Interviewer: A lysine wedged in sequence between a tryptophan and a proline stands out at this site. It belongs to a DUF5675 family protein from an unclassified Campylobacter, our target, shown here possibly as a single domain: MVKFKLKIERFISGFDWTIGEFRLINEANQPVFNGFTLEPAGSDETKSGLDKRIPQGLYNAKFEYSPRFTPKYKRNLPVLFNEFVSKDRRILIHIGNRGVDTLGCILLGDTWKPNFISNSTATTNKVFDILNDRDFEVEIINKGV

The starting minibinder has 63 residues: MKRPRLFKHNDSGDYLLIYEIPSGKLKIIYFDKETGEIWELEAKPYPFDDEFFKRMNFKEVEL

Folding the sequences together gives this model.
Amino acid sequence: MVKFKLKIERFISGFDWTIGEFRLINEANQPVFNGFTLEPAGSDETKSGLDKRIPQGLYNAKFEYSPRFTPKYKRNLPVLFNEFVSKDRRILIHIGNRGVDTLGCILLGDTWKPNFISNSTATTNKVFDILNDRDFEVEIINKGV
Amino acid sequence: MKRPRLFKHNDSGDYLLIYEIPSGKLKIIYFDKETGEIWELEAKPYPFDDEFFKRMNFKEVEL
């Protein structure tokens, strides 16, 4: 079954942050939205507790209840996992503007500069509205980072 | 890269200087106009080509 895909291309990183460019691709393989991501720095890491970005590769993403965020957002959030990164690591896509806020998670925004993305609330809500609680795929590619 | 290049962001006014070091790697100096912060970053030649800077809303400035 063809799913929505969030394709993330990481292109620049600093001491404690990584910025990428994302494209949201619908079930007909058409780009429908885009923006920027912010994550922790590399190296790529599968284990929790190291405050590092997850490895490049393919992930399943499912909208699930988050005790931390769902009451505040009034919606479920996507959790990412694959055969190497357990769902128990709790890698979410959520709102935030700076790398210190990520703890391994992925933040979305509409502009970028070192260690910062803007308008994360509006950008994240738009992406979640388009996805509409559907299961989707995330593809992460390291481009020189 | 044959020479250092300086770019200015069309909206924010931030500056990005990019140059090649002897190893063949690139260095980026990013000047954040709003905060005054200066970032020194390492990069590889891809993806930092002319198409990238145009797409990211930068314009090259004469050094």
């Amino acid at each position: 079954m063809v799913k929505f895909k969030l394709k993330i291309e990481r292109f620049i990183s600093g001491f404690d942050w990584t910025i990428g460019e994302f494209r949201l691709i619908n079930e007909a393989n058409q780009p429908v939205f885009n923006g920027f991501t912010l994550e922790p720095a590399g190296s790529d890491e599968t284990k929790s507790g190291l405050d590092k970005r997850i490895p490049q590769g393919l992930y399943n993403a499912k909208f699930e209840y988050s005790p931390r965020f769902t009451p505040k957002y009034k919606r479920n959030l996507p959790v990412l996992f694959n055969e190497f990164v357990s769902k128990d690591r709790r890698i979410l896509i959520h709102i935030g503007n700076r790398g210190v806020d990520t703890l391994g998670c992925i933040l979305l925004g509409d502009t970028w500069k070192p260690n910062f993305i803007s308008n994360s609330t509006a950008t994240t809500n738009k992406v979640f509205d388009i996805l509409n609680d559907r299961d989707f795929e995330v593809e992460i590619i390291n481009k020189g980072v | 890269m044959k020479r250092p290049r300086l770019f200015k962001h069309n909206d924010s006014g931030d500056y990005l200087l990019i140059y090649e070091i002897p190893s063949g790697k690139l260095k980026i100096i990013y000047f954040d106009k709003e905060t005054g912060e200066i970032w020194e970053l390492e990069a590889k030649p891809y993806p930092f080509d002319d198409e990238f800077f145009k797409r990211m809303n930068f314009k090259e400035v004469e050094l």

How do they meet?

Designer: That lysine, the target's K113, meets binder residues Y30, D32 and E34. The binder's next strand covers target I12 and W17, and its helix faces target F11, E21, F36 and W112. Every structure and outcome here is a computed prediction, not a measurement. Mutations go into the template, the best binder so far.

Interviewer: What does E to D at position 34 do?

Designer: Predicted binding is about the same, so the template stays. The shorter loop residue gives up its salt bridge to target K113, but binder D14 forms one, perhaps compensating.

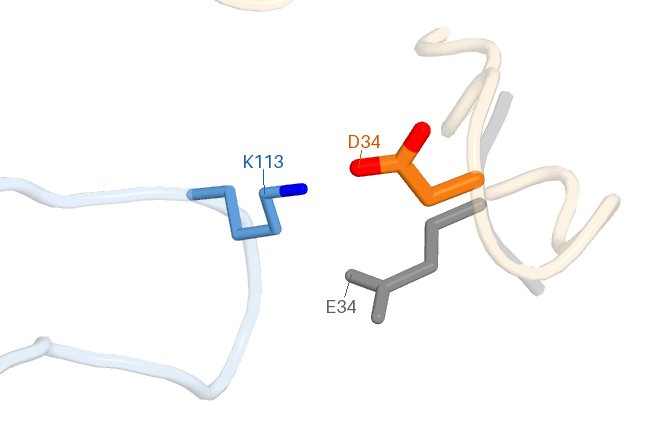
E to D at position 34 near K113, with the old side chain gray, the new orange and target residues blue. The close-ups each come from a single predicted structure, whose polar contacts are dashed; some don't hold up in repeat predictions, and the text doesn't count them.

Interviewer: And I to L at position 28, L to K at 41, K to E at 44 and Y to E at 46?

Designer: That mutant is predicted to bind far more weakly, with no reliable placement. Putting a charge where L41 covers the target's hydrophobic I12 and W17 may be costly, though any of these mutations could contribute.

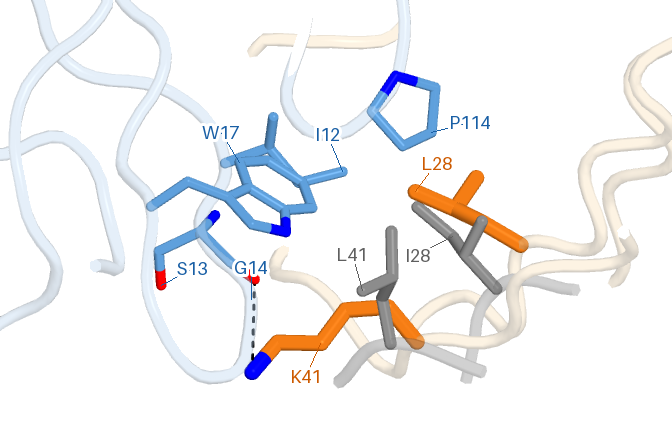
L to K at position 41 and I to L at 28, with target I12, W17 and P114.

Interviewer: Y to W at position 30?

Designer: It is predicted to bind more weakly. The larger ring keeps target K113 and P114 and adds W112, but binder W39 loses target W17 and N115. The extra bulk may displace the neighboring strand.

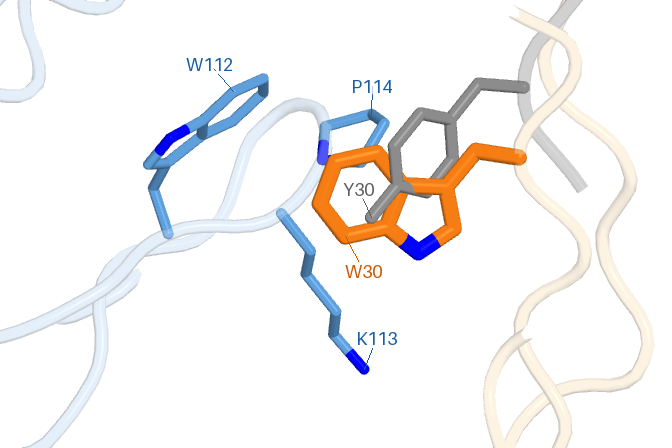
Y to W at position 30, with target W112, K113 and P114.

Interviewer: In the helix, F to E at position 52 and R to I at 55?

Designer: Much weaker binding is predicted, and the pose becomes uncertain. The pair removes both a ring against target F11 and a salt bridge to target E21.

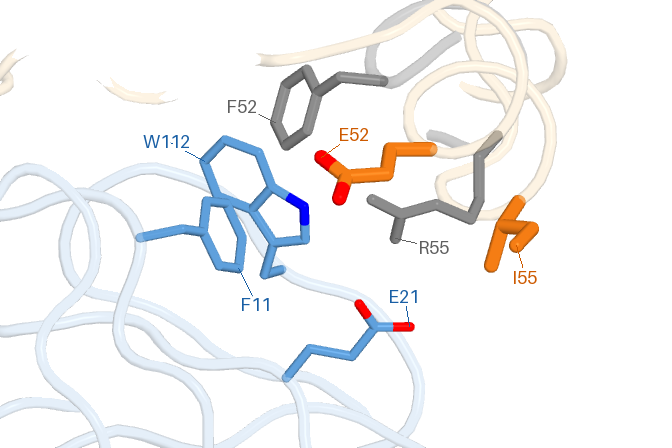
F to E at position 52 and R to I at 55, with target F11, E21 and W112.

Interviewer: K to L at position 44 with F to Y at 48?

Designer: This mutant is predicted to bind more tightly and becomes the template. Loop position 44 still rests against target G144, while 48 trades contact with target I12 for a hydrogen bond to F11's backbone. Tyrosine's hydroxyl plausibly helps, although its effect isn't isolated.

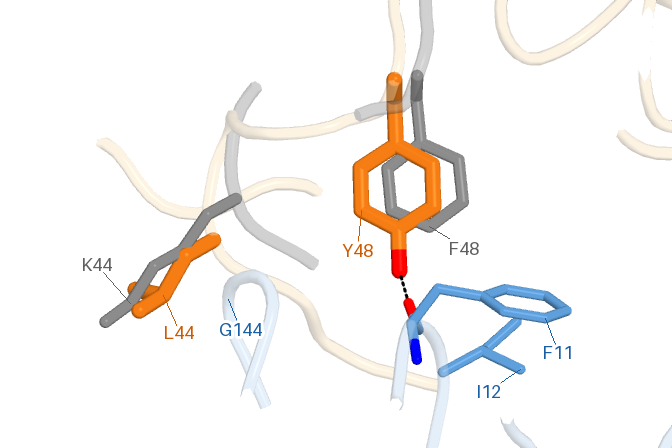
F to Y at position 48 and K to L at 44, with target F11, I12 and G144.

Interviewer: D to N at position 32 and M to F at 56?

Designer: The prediction is far weaker binding, without a dependable pose. Asparagine lacks the charge for D32's salt bridge to target K113, and a rigid phenylalanine may crowd target F11, F36 and W112, where methionine fitted.

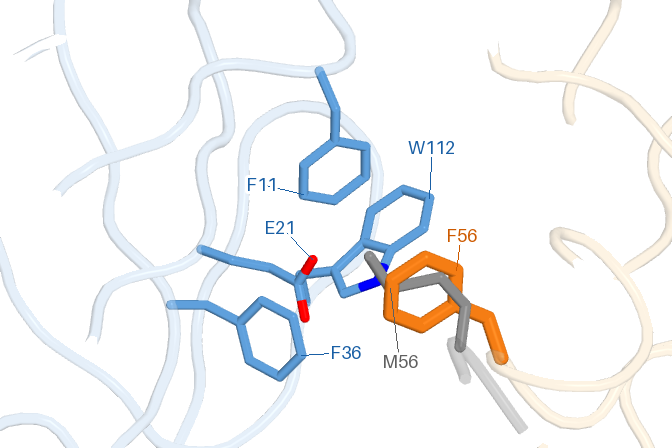
M to F at position 56, with target F11, E21, F36 and W112.

Interviewer: D to P at position 14, Y to Q at 30, Y to W at 48 and F to I at 58?

Designer: Predicted binding is far weaker, and no trustworthy complex emerges. The ring against target K113 and P114 goes, as does Y48's hydroxyl, and proline could distort its strand.

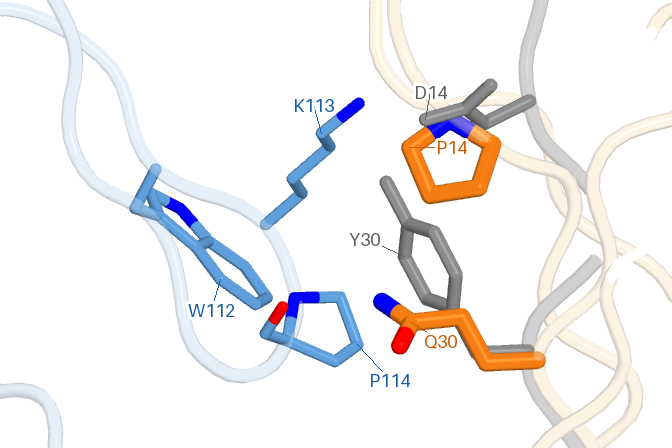
Y to Q at position 30 and D to P at 14, laid onto the template's pose beside target W112, K113 and P114.

Interviewer: D to N at positions 14 and 32, L to M at 44 and M to Q at 56?

Designer: It is expected to bind much more weakly, with its placement unresolved. Neutralizing acids near target K113 is one suspect; changing the side chain among the target's aromatics is another.

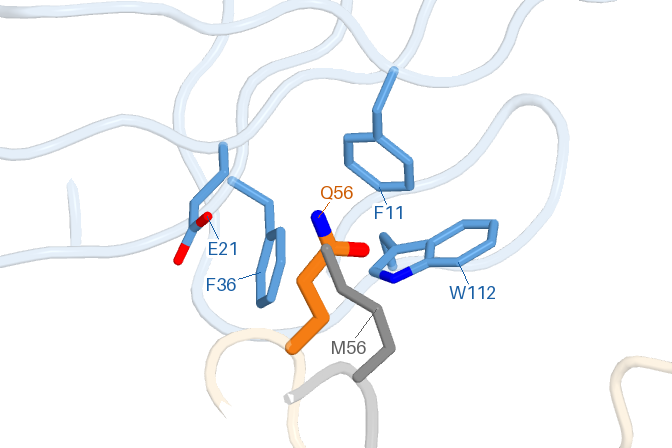
M to Q at position 56, with target F11, E21, F36 and W112.

Interviewer: Y to F at position 46 and K to E at 59?

Designer: Predicted binding hardly changes, and the template stands. F46 loses the hydrogen bond to target K143 but lies against K143 and G144, suggesting the hydroxyl is dispensable. Position 59 stays outside the interface.

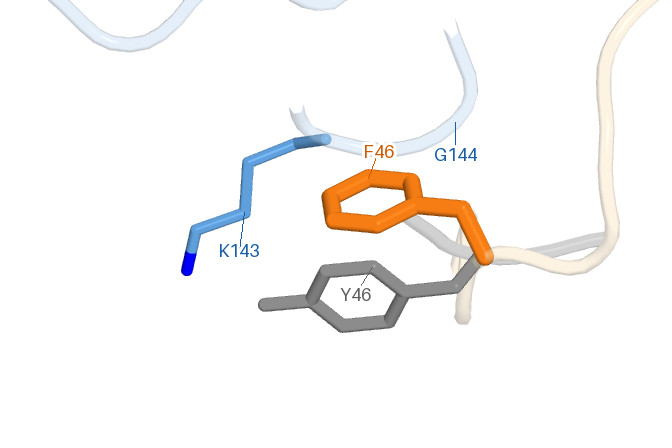
Y to F at position 46, with target K143 and G144.

Interviewer: W to N at position 39, L to Y at 41, Y to I at 46 and P to E at 47?

Designer: These are predicted to weaken binding greatly. Y41 reaches further across the target and E47 forms a salt bridge with target K143, but positions 39 and 46 disengage. Losing tryptophan's broad cover of target W17, P114 and N115 may outweigh the gains.

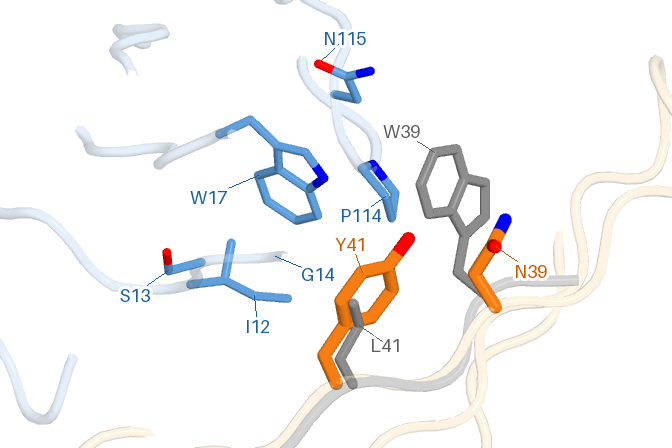
L to Y at position 41 and W to N at 39, with target I12, W17, P114 and N115.

Interviewer: Y to V at position 30, D to S at 32, P to Q at 47 and R to H at 55?

Designer: The mutant is predicted to bind far more weakly and finds no convincing pose. It gives up the charged partners of target K113 and E21, along with Y30's ring, so the cause is ambiguous.

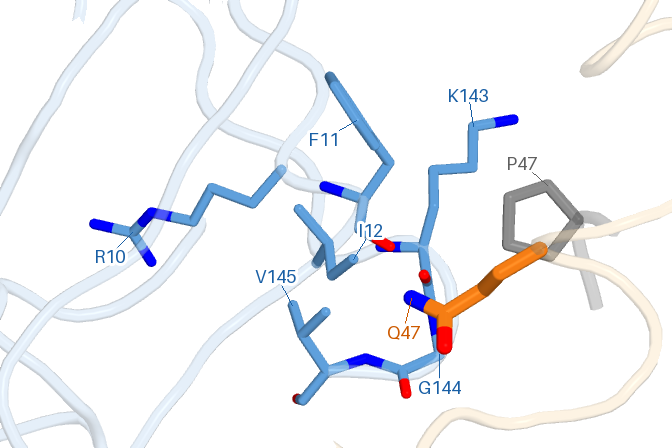
P to Q at position 47, laid onto the template's pose near target F11, K143 and G144.

Interviewer: H to F at position 9?

Designer: Weaker binding is predicted. Neither residue, on the binder's first strand, steadily touches the target, so the contacts don't explain it.

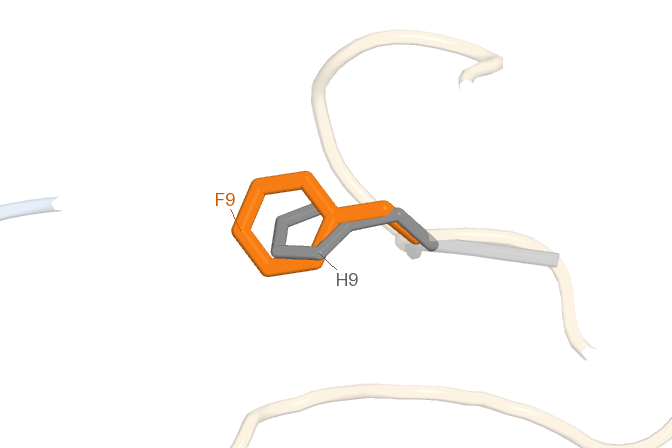
H to F at position 9, with no target residue close enough to draw.

Interviewer: D to E at position 32, L to V at 41, L to K at 44 and F to A at 52?

Designer: This one is predicted to bind much more weakly. E32 keeps the salt bridge and K44 gains a backbone hydrogen bond with target G144. However, V41 loses target W17 and A52 loses target F11, so shrinking those hydrophobic side chains probably hurts.

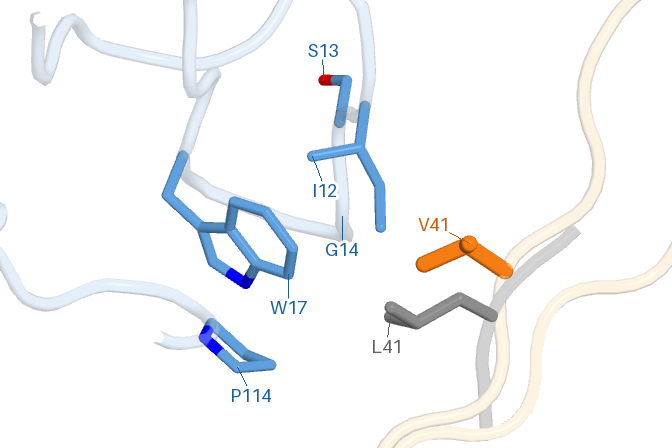
L to V at position 41, with target I12, W17 and P114.

Interviewer: E to K at position 20, L to K at 44, E to D at 51 and M to H at 56?

Designer: Tighter binding is predicted, making this the template. H56 keeps target F11 and F36 while hydrogen bonding to E21 and W112, and a polar ring seems suited to that mixed patch. K44 bonds backbone to backbone with target G144, while positions 20 and 51 make no lasting contact. No single mutation can take the credit.

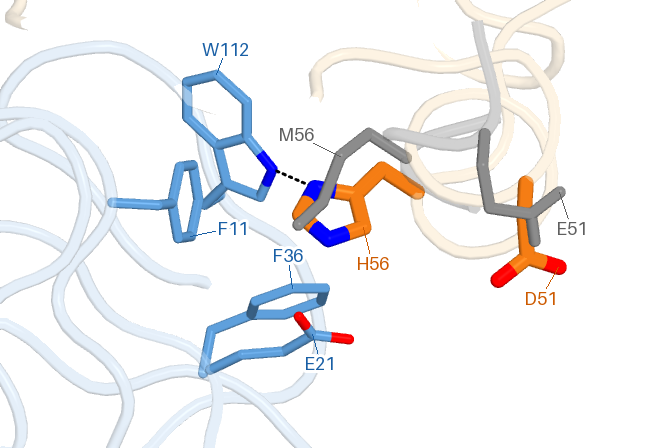
M to H at position 56 and E to D at 51, with target F11, E21, F36 and W112.

Interviewer: Y to G at position 46?

Designer: The mutant is predicted to bind more tightly and takes over as template. Glycine abandons tyrosine's contacts with target F11 and K143, yet binder P47 now reaches target G144. Perhaps a more flexible loop settles better against the target's tail.

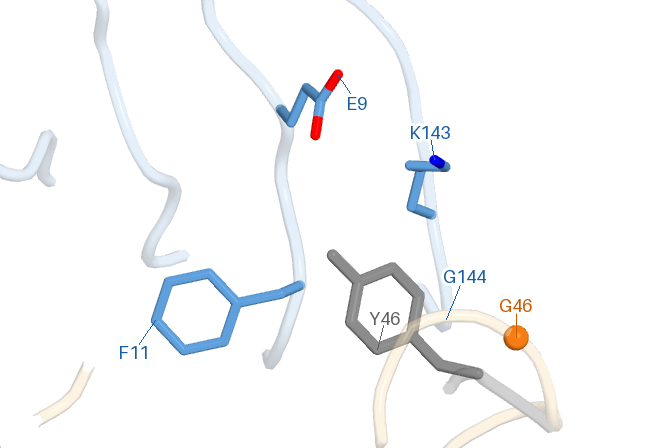
Y to G at position 46, with target E9, F11, K143 and G144.

Interviewer: Y to E at position 30 and D to E at 32?

Designer: Predicted binding weakens sharply, leaving no credible pose. E32 managed the salt bridge earlier, so I suspect the lost ring against target W112, K113 and P114.

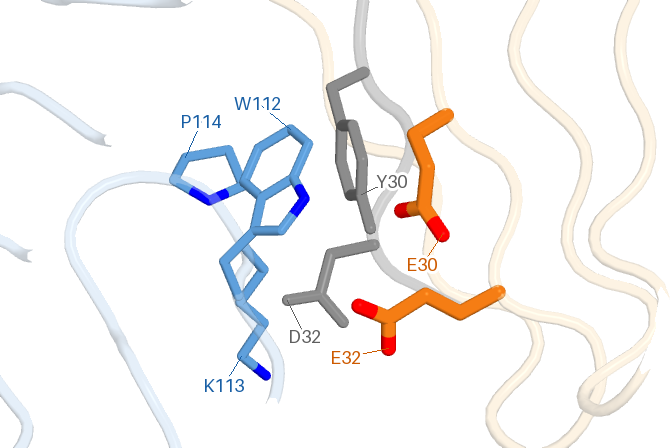
Y to E at position 30 and D to E at 32, with target W112, K113 and P114.

Interviewer: L to E at position 41 and H to N at 56?

Designer: It is predicted to bind far more weakly. N56 keeps the hydrogen bonds but loses target F11, while E41 leaves target I12 and only grazes W17. Polar bonds apparently cannot replace that hydrophobic cover.

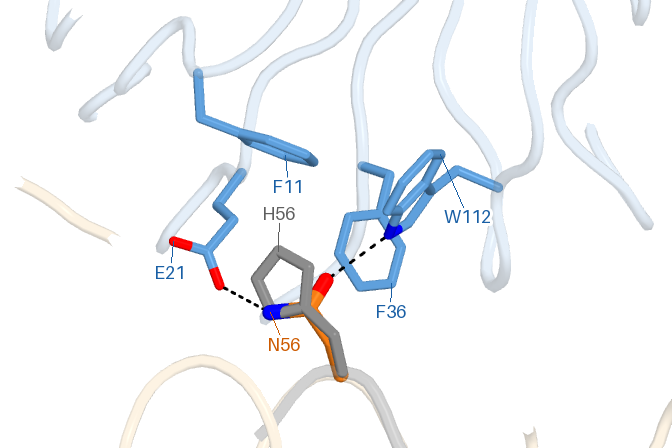
H to N at position 56, with target F11, E21, F36 and W112.

Interviewer: K to T at position 44, P to T at 45, Y to L at 48 and R to N at 55?

Designer: Much weaker binding is expected. Both threonines hydrogen bond to target G144, but the bond to target F11's backbone and the salt bridge to E21 disappear, probably the costlier changes.

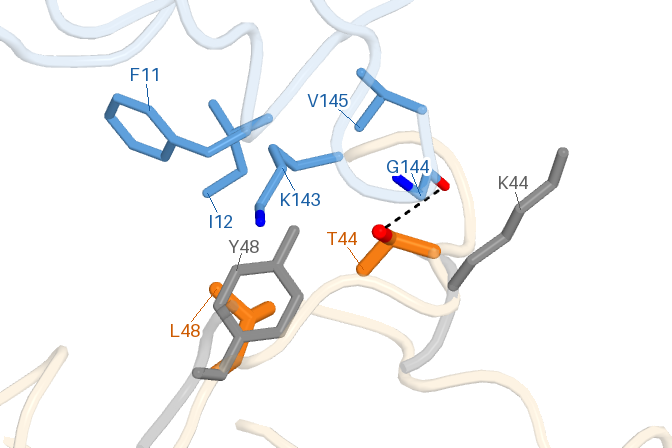
K to T at position 44 and Y to L at 48, with target F11, I12 and G144.

Interviewer: F to M at position 52 and F to I at 58?

Designer: The pair is predicted to bind more weakly. M52 still meets target F11, but I58, on the binder's last strand, only brushes target W112. Flat rings may fit these aromatics better.

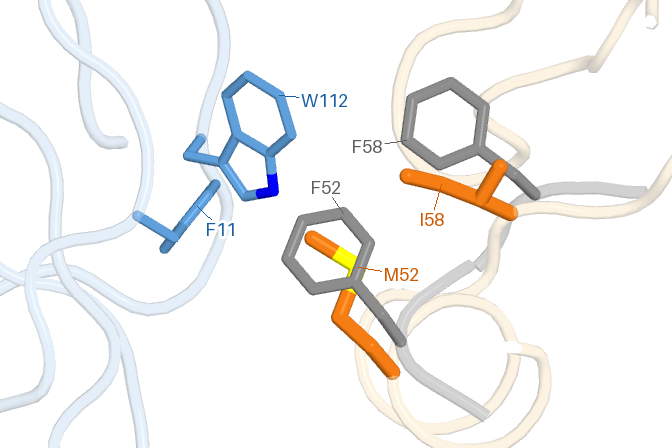
F to M at position 52 and F to I at 58, with target F11 and W112.

Interviewer: Which design comes out best?

Designer: The template carrying K20, G46, Y48, D51 and H56, with lysine restored at 44. It has a confidently modelled interface and is predicted to bind far more tightly than the start: MKRPRLFKHNDSGDYLLIYKIPSGKLKIIYFDKETGEIWELEAKPGPYDDDFFKRHNFKEVEL

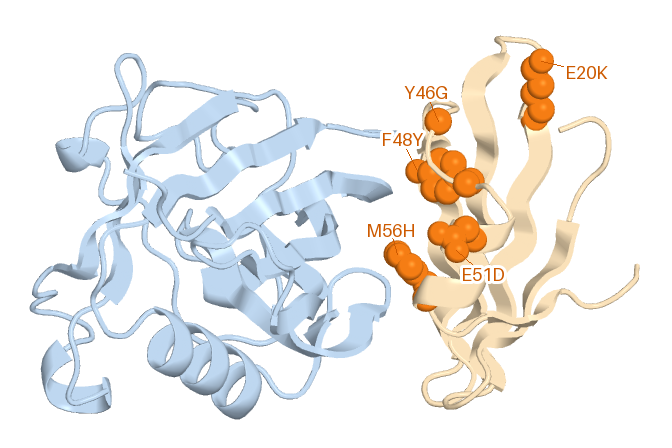
The final complex, with the target pale blue, the binder pale orange and side chains that differ from the start as orange spheres.

Interviewer: What does this target want from a binder?

Designer: The predictions favor tyrosine at 30 and an acid at 32 around target K113, with W39 and L41 covering the target's I12, W17 and P114. They favor F52 and F58 against target F11 and W112, R55 pairing with E21, and histidine at 56 combining ring contact with hydrogen bonds. In the loop, they favor glycine at 46 and tyrosine at 48, bonded to the target's backbone.

They disfavor tryptophan at 30, charge at 41, smaller replacements for the strand and helix aromatics, and losing the salt bridges from 32 and 55. Most of those preferences are inferred from combined mutations, so individual contributions remain uncertain.